Mutating a minibinder against a leucine-rich repeat protein

The target is a leucine-rich repeat domain-containing protein from Microbacteriaceae.

Target sequence: MIDEVESLRDAGLRAAVRQHLRQLPPGAGAGSVSEIVVDEVTMLDGIERFRALRHLGLDGTDVVDLRPLAGLGALEELWLSDTRVADLRPLSGLRALTVLELGDTPVVDIEPLRPLRRLQKLWLNGTKVADLSPLRSLEGLVTVGVAGTPVEDYRPLEALDGLQILAVSRSASGRLGALSQRDDLAIHFVDE

Starting minibinder: MIEVESPEDLIKQMKDILKEGGDKEEAFELFDFALETVDDLPSKYAYKVLLLVDAFLFNHDPSLRELSRILYRRANEVSLDDYKER

The two are predicted to dock like this:
């Protein structure tokens, strides 16, 4: 248990895990940690030992390398907004993911998200994503944000009958096609 | 002054703000009111209100992302209750 915390190379991550462990019953170890929220972290090395992890909050941190997450198959919620993450390939096997927030990251390629059929909330505002085709068959999507992106073709979203929230740049209003006519869809036009 | 006549009217006002914008102070008042009253709403309205509040907060203030995370989890729990009632 202490060895698992000591294997975390990043001091901020160690502190965050210690704080979560203090809130658990005595004798709890890595297998009891289901949520970690970190304010300051650069390296995730050692987090792969926390196999029960369901929720990981890294918003506003200096994280770049997601490879330590690749085996965390129980992970359901991952918040990476305002990080320096660009390579999503480590996420392609995380099939339990329901929430992925990537706002204000340099992400371009979301092809790794294509197999993530349980995704419900995907936030890409302020990214460099232009191609939404990987989302076409992600039928569980409820909330999608693509404001402040170079997306011009929104047709991949037209088949997503469960979609209830779509955030787009106000400049995109003429490009939404059939999406603009759905009474069940709340469209948030984000001003720049 | 916020004047809301029904859960349907509340949702309509929230959607209109997301679509058209408006005065920021009045927008925050409406969404704050919605969040304060959500536990009193039937599940189908609570679900939509939580999704709308989540969308509003995330786009307006990065410092509110922790609250957005909590609200989205609450929406999922409400959605599961609706599933059971079918």
């Amino acid at each position: 248990m202490i060895d698992e915390v000591e294997s975390l190379r990043d001091a901020g991550l160690r502190a965050a895990v210690r704080q979560h462990l203090r809130q658990l019953p005595p004798g709890a170890g890595a297998g009891s940690v289901s949520e970690i929220v970190v304010d300051e972290v650069t390296m995730l090395d050692g987090i792969e030992r926390f196999r029960a992890l369901r929720h990981l909050g890294l918003d506003g941190t200096d994280v770049v390398d997601l490879r330590p997450l690749a085996g965390l198959g129980a992970l359901e919620e991952l918040w990476l907004s305002d990080t320096r993450v660009a390579d999503l390939r480590p996420l392609s096997g995380l099939r339990a993911l329901t929430v992925l927030e990537l706002g204000d990251t340099p992400v371009v390629d979301i092809e790794p998200l294509r197999p993530l059929r349980r995704l419900q909330k995907l936030w890409l505002n302020g990214t460099k994503v232009a191609d939404l085709s990987p989302l076409r068959s992600l039928e569980g999507l409820v909330t999608v944000g693509v404001a402040g992106t170079p997306v011009e073709d929104y047709r991949p979203l037209e088949a997503l009958d469960g979609l209830q929230i779509l955030a787009v740049s106000r400049s995109a209003s003429g490009r939404l096609g059939a999406l603009s006519q759905r009474d069940d869809l709340a469209i948030h036009f984000v001003d720049e | 002054m916020i004047e809301v006549e029904s859960p349907e009217d509340l949702i309509k006002q929230m959607k209109d703000i997301l679509k058209e914008g408006g005065d920021k102070e009045e927008a925050f008042e409406l969404f704050d009111f919605a969040l304060e009253t959500v536990d009193d709403l039937p599940s189908k309205y609570a679900y939509k209100v939580l999704l709308l509040v989540d969308a509003f907060l995330f786009n307006h203030d990065p410092s509110l992302r922790e609250l957005s995370r909590i609200l989205y989890r609450r929406a999922n729990e409400v959605s599961l209750d609706d599933y059971k009632e079918r």

All structures here are computed, and every effect comes from comparing predicted interfaces, with nothing measured.

Q: Tyr72, in the binder's helix 4, lies against the target's Val99 and Lys121 and hydrogen bonds to Gln120. What does Y72W do?

A: Predicted affinity rises. Trp72 gives up the hydrogen bond but rests against all three residues. Its broader ring probably covers more of the valine and the nonpolar stems of the other side chains. This candidate becomes the reference, the design that later mutations are made on and compared with.

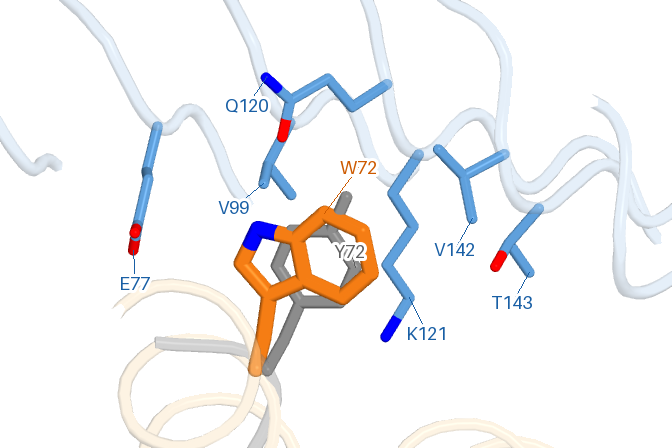
Y72W with the old side chain in gray, the new one in orange and target residues, including Val99, Gln120 and Lys121, in blue. Only one of the repeated predictions is pictured each time, with dashes for its possible hydrogen bonds; the description keeps to bonds found in a majority of the models.

Q: In helix 3 of the binder, Leu52 touches the target's Ile165 and Phe58 touches its Trp123, while Asn76 in helix 4 just grazes its Gln120. How do L52M, F58Y and N76M fare together?

A: The set is predicted to be beneficial. Tyr58 keeps the Trp123 contact, reaches Glu101 and hydrogen bonds to Ser81. Met52 trades Ile165 for Ala186, and Met76 remains peripheral. The binder's Ser68 loses a hydrogen bond to the target's Lys121. The tyrosine hydroxyl is a plausible source of the gain, though no mutation is isolated. All three join Y72W in the new reference.

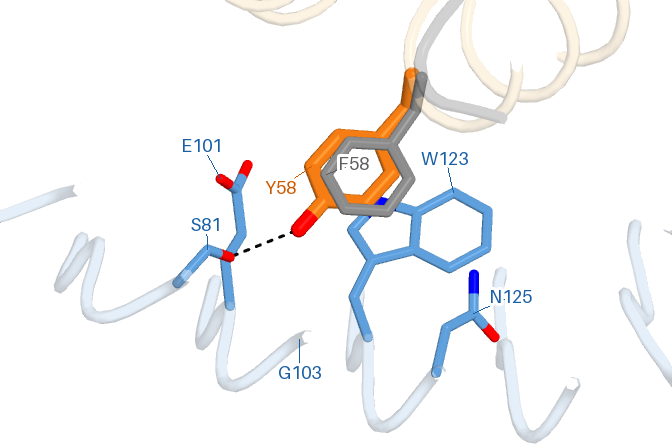
F58Y beside the target's Ser81, Glu101 and Trp123.

Q: The binder's Asn59, in helix 3, sits against the target's Trp123, His188 and Val190 and hydrogen bonds to Asn125 and His188. What follows from N59H?

A: Predicted affinity falls sharply, and the reference stands. The binder moves on the target, leaving His59 touching only Asn125. The binder's Arg69 also loses its salt bridges to the target's Asp59 and Glu101. A bulkier ring probably cannot reproduce the hydrogen bonding of the compact amide.

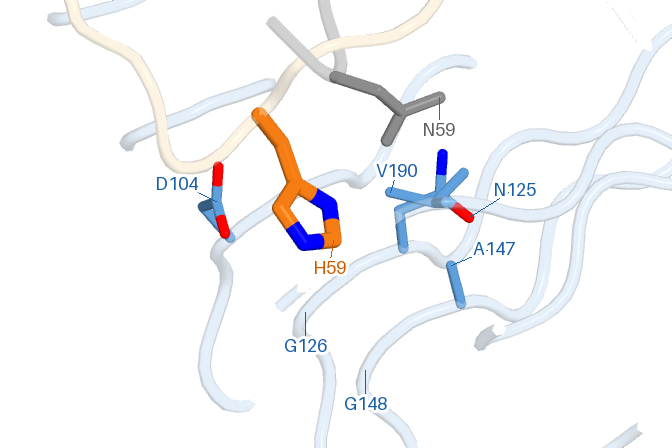
N59H near the target's Asn125 and Val190, with the old binder laid onto the new pose.

Q: Val38, in the binder's helix 2, has no consistent contact with the target. What is the effect of V38A?

A: The candidate is less likely to bind, by the model, and is set aside. Ala38 makes no contact either. Elsewhere, the binder's Asn59 loses its hydrogen bond to the target's His188 while other contacts form, so the interface offers no clear explanation. A smaller side chain may loosen the binder's own packing.

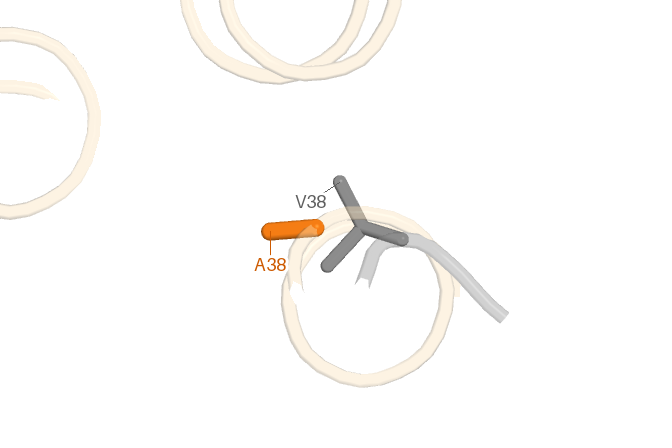
V38A, with no target residue close enough to draw.

Q: Lys15, in the binder's helix 1, hydrogen bonds to the backbone of the target's Asp183 and touches Ala186. Binder residues Ile11 (helix 1) and Thr37 (helix 2) make no lasting target contact. What happens with I11V, K15R and T37V?

A: Together they are predicted to be deleterious, and none is kept. Arg15 retains the lysine's contacts and adds a hydrogen bond to the Leu185 backbone, while neither valine engages the target. The binder's Asn59 again loses its bond to His188, but the contacts do not single out a cause.

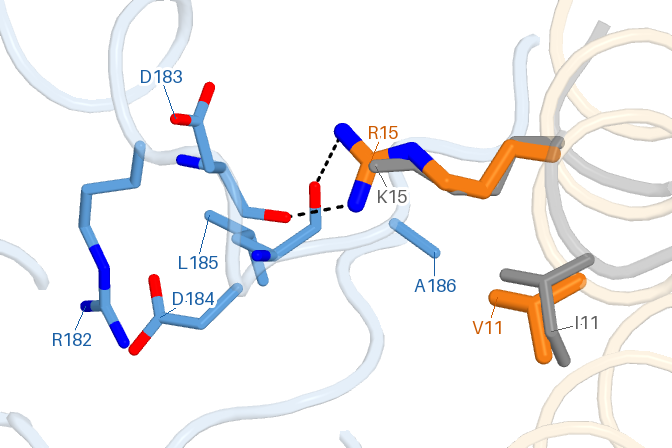
K15R and I11V, with the target's Asp183, Leu185 and Ala186.

Q: The binder's Lys19, in helix 1, touches the target's Phe189 and hydrogen bonds through its own backbone to Arg170. What if K19E accompanies K15R, by the target's Asp183, and N59H, by its Asn125 and His188?

A: The model makes this candidate much less likely to bind, so the reference is unchanged. The binder settles differently, with His59 only brushing Trp123 and His188. Arg15 lacks the Asp183 bond, and Glu19 holds Arg170 but leans on Ile187. The binder's Lys48 loses its hydrogen bonds to the target's Gln164 and Asp184. N59H is the main suspect, given its effect alone.

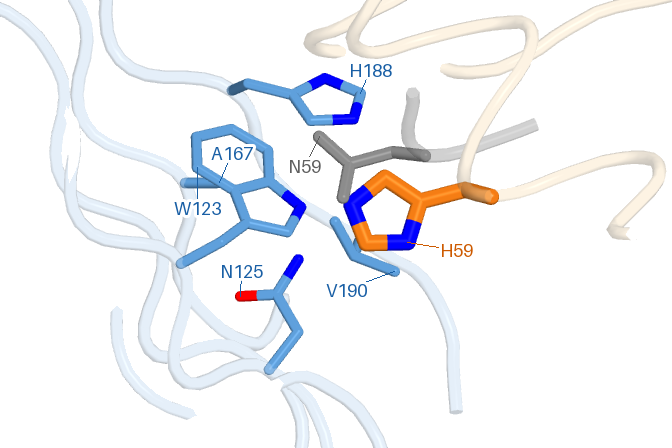
N59H among the target's Trp123, Asn125, His188 and Val190.

Q: What does K15R do by itself, where the binder's lysine meets the target's Asp183 backbone and Ala186?

A: It is predicted to be neutral and is not adopted. Arg15 hydrogen bonds to the backbones of Asp183 and Leu185 but lets go of Ala186. Either long, positive side chain seems able to serve these carbonyl groups, and an added hydrogen bond need not mean a gain.

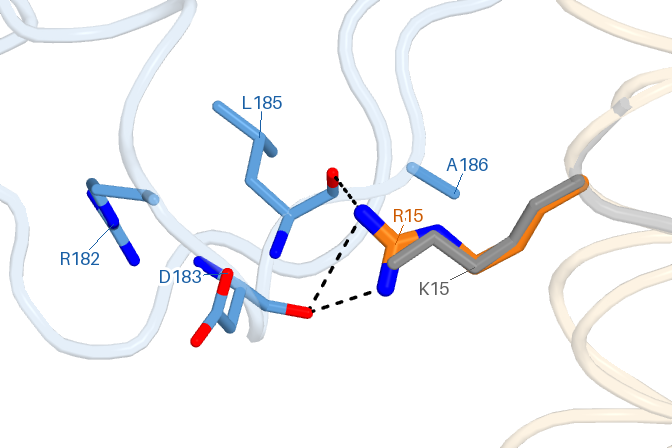
K15R beside the target's Asp183, Leu185 and Ala186.

Q: The binder's Lys19 contacts the target's Arg170 and Phe189, neighboring Glu20 skims Arg170, and Asp61, in a binder loop, has no regular partner. How do K19E, E20N and D61G perform?

A: Predicted affinity holds about level, and the reference stays. Glu19 keeps the lysine's contacts, Asn20 adds a backbone hydrogen bond to Arg170, and Gly61 remains unengaged. Backbone bonds may explain the tolerance for new side chains. The bond from the binder's Asn59 to the target's His188 disappears here too, so its loss alone is a poor explanation for earlier declines.

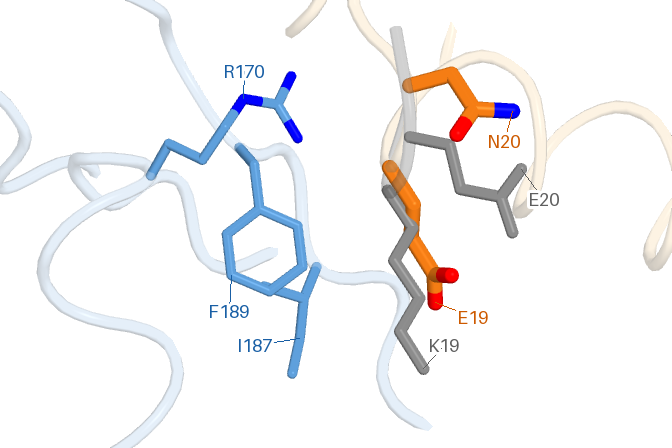
K19E and E20N with the target's Arg170, Ile187 and Phe189.

Q: Phe56, in the binder's helix 3, makes only glancing contact with the target's His188. What comes of F56Y?

A: The predicted effect is neutral, and Phe56 is retained. Tyr56 is just as marginal, although the binder's His60 now touches His188. The added hydroxyl apparently finds no partner on the target.

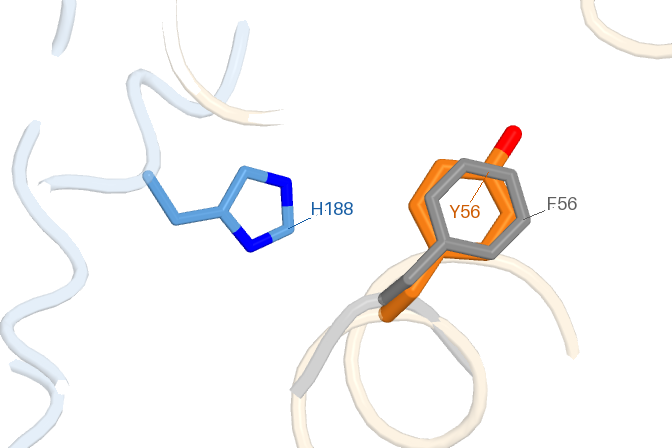
F56Y next to the target's His188.

Q: Leu35, in the binder's helix 2, has no persistent target contact. How does L35I fare with K15R and N59H, which replace the binder's links to the target's Asp183, Asn125 and His188?

A: The combination is predicted to be strongly deleterious and is dropped. The model cannot place the binder reliably, so no new contacts can be read. With K15R neutral alone, N59H is again the likely cause, although L35I is untested separately.

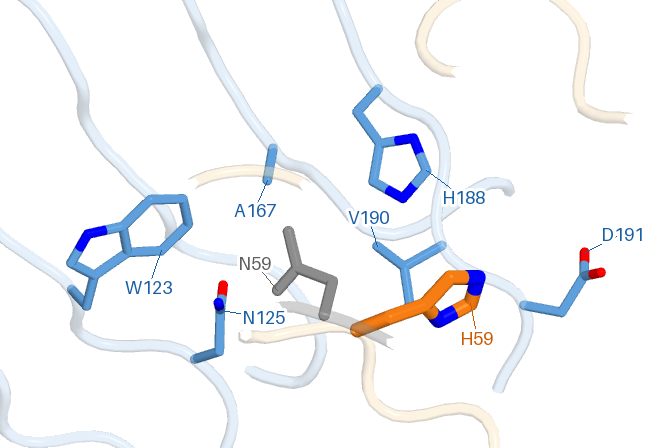
N59H with the target's Trp123, Asn125, His188 and Val190.

Q: The binder's Arg65, in helix 4, forms a salt bridge with the target's Asp82. Its Lys15 bonds to the target's Asp183, and its Phe56 grazes His188. What do K15I, F56S and R65E do?

A: Predicted affinity falls steeply, with no dependable binding arrangement, and the reference remains. Isoleucine has no side-chain hydrogen bond donor, serine removes an aromatic ring, and glutamate would put negative charge near Asp82. Any of these could contribute.

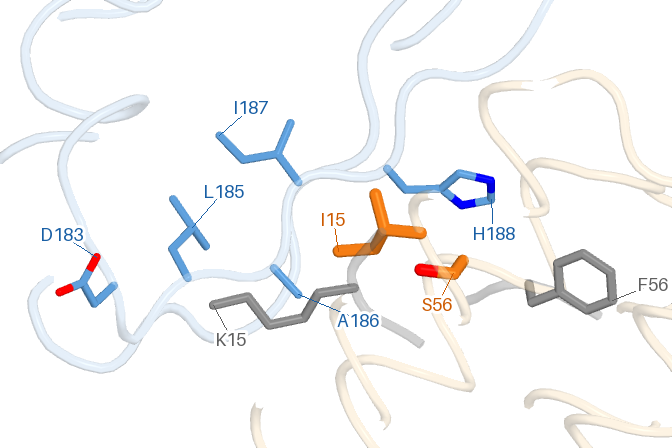
K15I and F56S near the target's Asp183, Ala186 and His188, with the candidate laid onto the reference pose.

Q: The binder's Met52 touches the target's Ala186, its Asn59 bonds to Asn125 and His188, and its Trp72 covers Val99, Gln120, Lys121 and Val142. What is the result of M52L, N59S and W72T?

A: By the model, binding becomes less likely, and the mutations are discarded. Leu52 returns to Ile165, Ser59 hardly reaches His188, and Thr72 touches Trp79 and hydrogen bonds to Lys121. The binder's Tyr58 also loses its bond to the target's Ser81. The smaller side chains at 59 and 72 probably leave surface uncovered, though their effects cannot be separated.

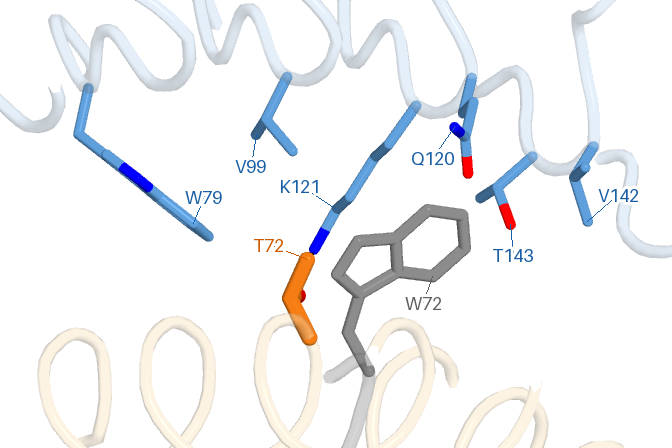
W72T among the target's Trp79, Val99, Gln120 and Lys121.

Q: What does I11V do alone, at a position in the binder's helix 1 that makes no regular target contact?

A: Predicted affinity is essentially unchanged, as is the reference. Val11 also stays clear of the target. Since I11V and K15R are each neutral, their earlier decline with T37V points to that mutation or to a combined effect.

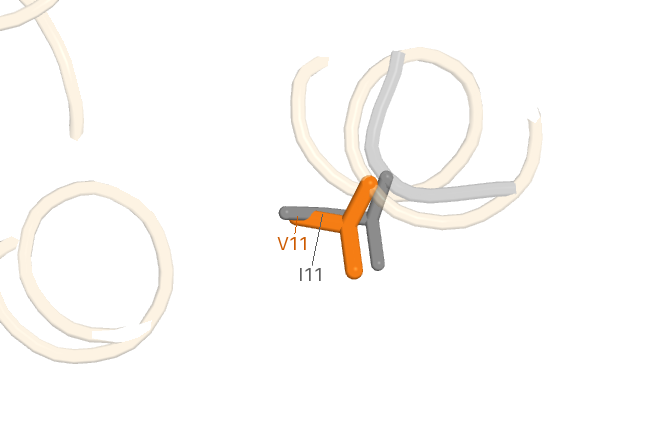
I11V, with no target residue within drawing range.

Q: Leu18, in the binder's helix 1, rests on the target's His188 and shares a backbone hydrogen bond with Phe189. How does L18W fare alongside K19S, by the target's Arg170 and Phe189, and W72T, over its Val99 and Lys121?

A: This candidate is far less likely to bind, by the model, and is rejected. Trp18 spreads across Ile165, Ala186, Ile187 and His188 but lacks the backbone bond. Ser19 keeps only Arg170, and Thr72 meets Trp79, Val99 and Lys121. The binder's Leu51 leaves the target's Val142 and Gln164, and its Asp54 nears the like-charged Glu101. Added bulk at 18 and lost bulk at 72 may both disturb the fit.

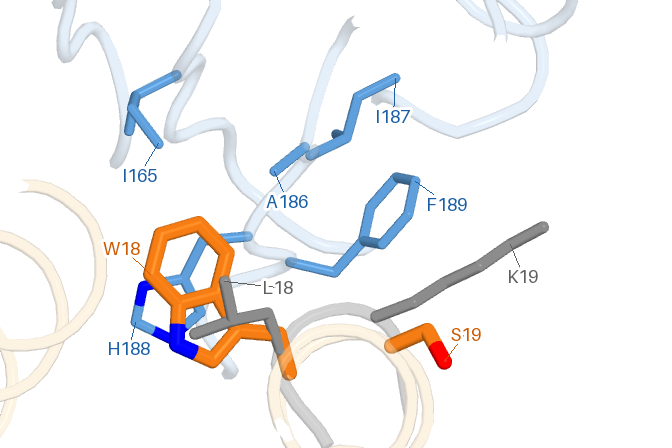
L18W and K19S beside the target's Ile165, Ala186, His188 and Phe189.

Q: What does K19E do on its own, where the binder's lysine contacts the target's Arg170 and Phe189?

A: The mutation is predicted to be neutral, so Lys19 stays. Glu19 preserves both the backbone hydrogen bond and the contact with Phe189. Charge seems to matter little here, probably because the backbone and the side chain's nonpolar stem do the work.

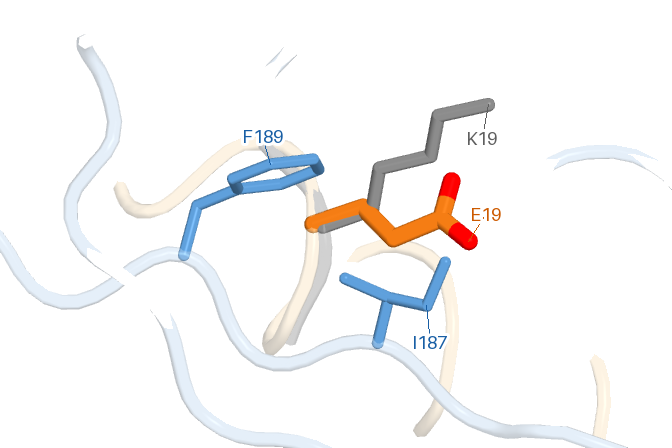
K19E near the target's Ile187 and Phe189.

Q: Arg73, in the binder's helix 4, hydrogen bonds to the target's His55 and forms a salt bridge with Glu77. What happens with R73V?

A: There is a large fall in predicted affinity, and Arg73 is kept. The model finds no convincing placement for the binder. Short, uncharged valine can supply neither interaction, which suggests that arginine anchors this end of the interface.

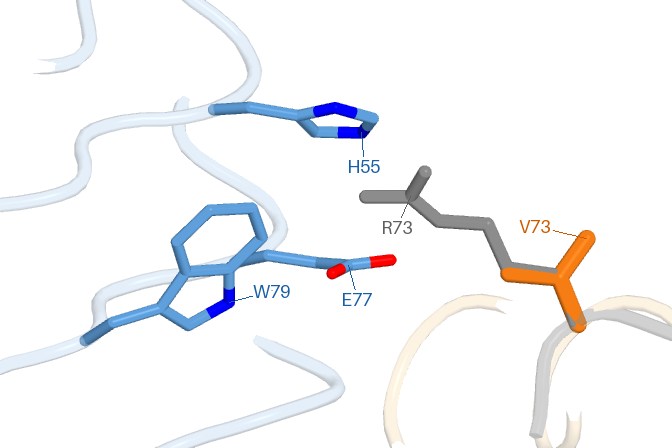
R73V by the target's His55, Glu77 and Trp79, with the candidate laid onto the reference pose.

Q: Leu51, in the binder's helix 3, nestles against the target's Val142, Gln164 and Ile165. What if L51F is combined with W72F, over the target's Val99 and Lys121, and R73K, by its His55 and Glu77?

A: The trio is predicted to be severely deleterious and is not carried forward. The binder's position is too uncertain to assign contacts. Phe51 may crowd its site, Phe72 offers a smaller ring, and Lys73 keeps the charge without arginine's reach or hydrogen bonding geometry. Their separate roles are unresolved.

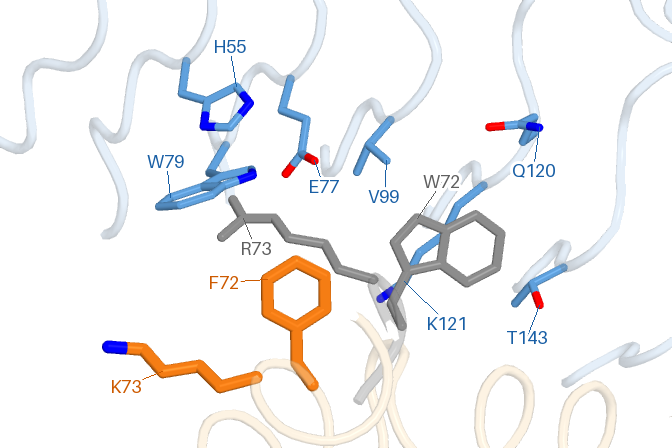
W72F and R73K near the target's His55, Glu77, Val99 and Lys121, with the candidate laid onto the reference pose.

The best design overall is the second candidate, carrying L52M, F58Y, Y72W and N76M. Its interface is confidently modelled, and its predicted affinity is far above that of the start.

Final sequence: MIEVESPEDLIKQMKDILKEGGDKEEAFELFDFALETVDDLPSKYAYKVLLMVDAFLYNHDPSLRELSRILWRRAMEVSLDDYKER

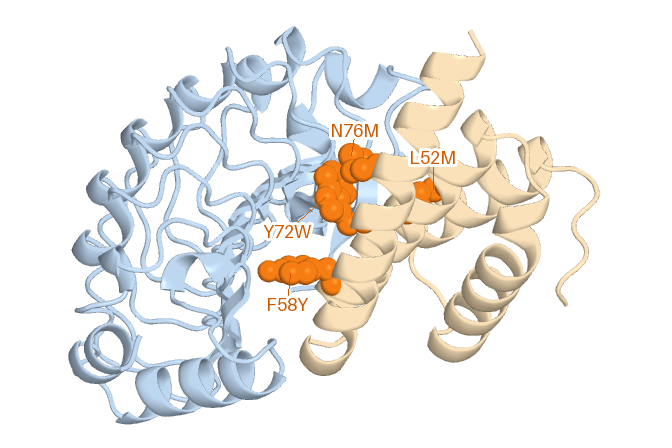
The final complex, with the target in pale blue, the binder in pale orange and side chains that differ from the start as orange spheres.

The predictions favor a binder that holds this target mainly through helices 3 and 4. The clearest preferences are a broad tryptophan at 72 over the target's Val99, Gln120 and Lys121, a compact asparagine at 59 by its Asn125 and His188, and arginine at 73 for its His55 and Glu77. Tyrosine at 58, reaching the target's Ser81 and Trp123, and methionine at 52 are favored as part of a set.

Less directly tested, the binder's Arg65 and Arg69 meet acidic target residues, its Asp54 pairs with the target's Lys121, its Lys48 bonds to Gln164 and Asp184, and its Leu51 supplies nonpolar contact. Helix 1 grips the target's Asp183 to Phe189 stretch largely through backbone atoms, accepting lysine or arginine at 15 and lysine or glutamate at 19.

The predictions argue against histidine at 59, valine at 73 and even alanine at 38, away from the interface. Combined mutations also suggest caution with shrinking 72, enlarging 18 or 51, and reversing the charge at 65.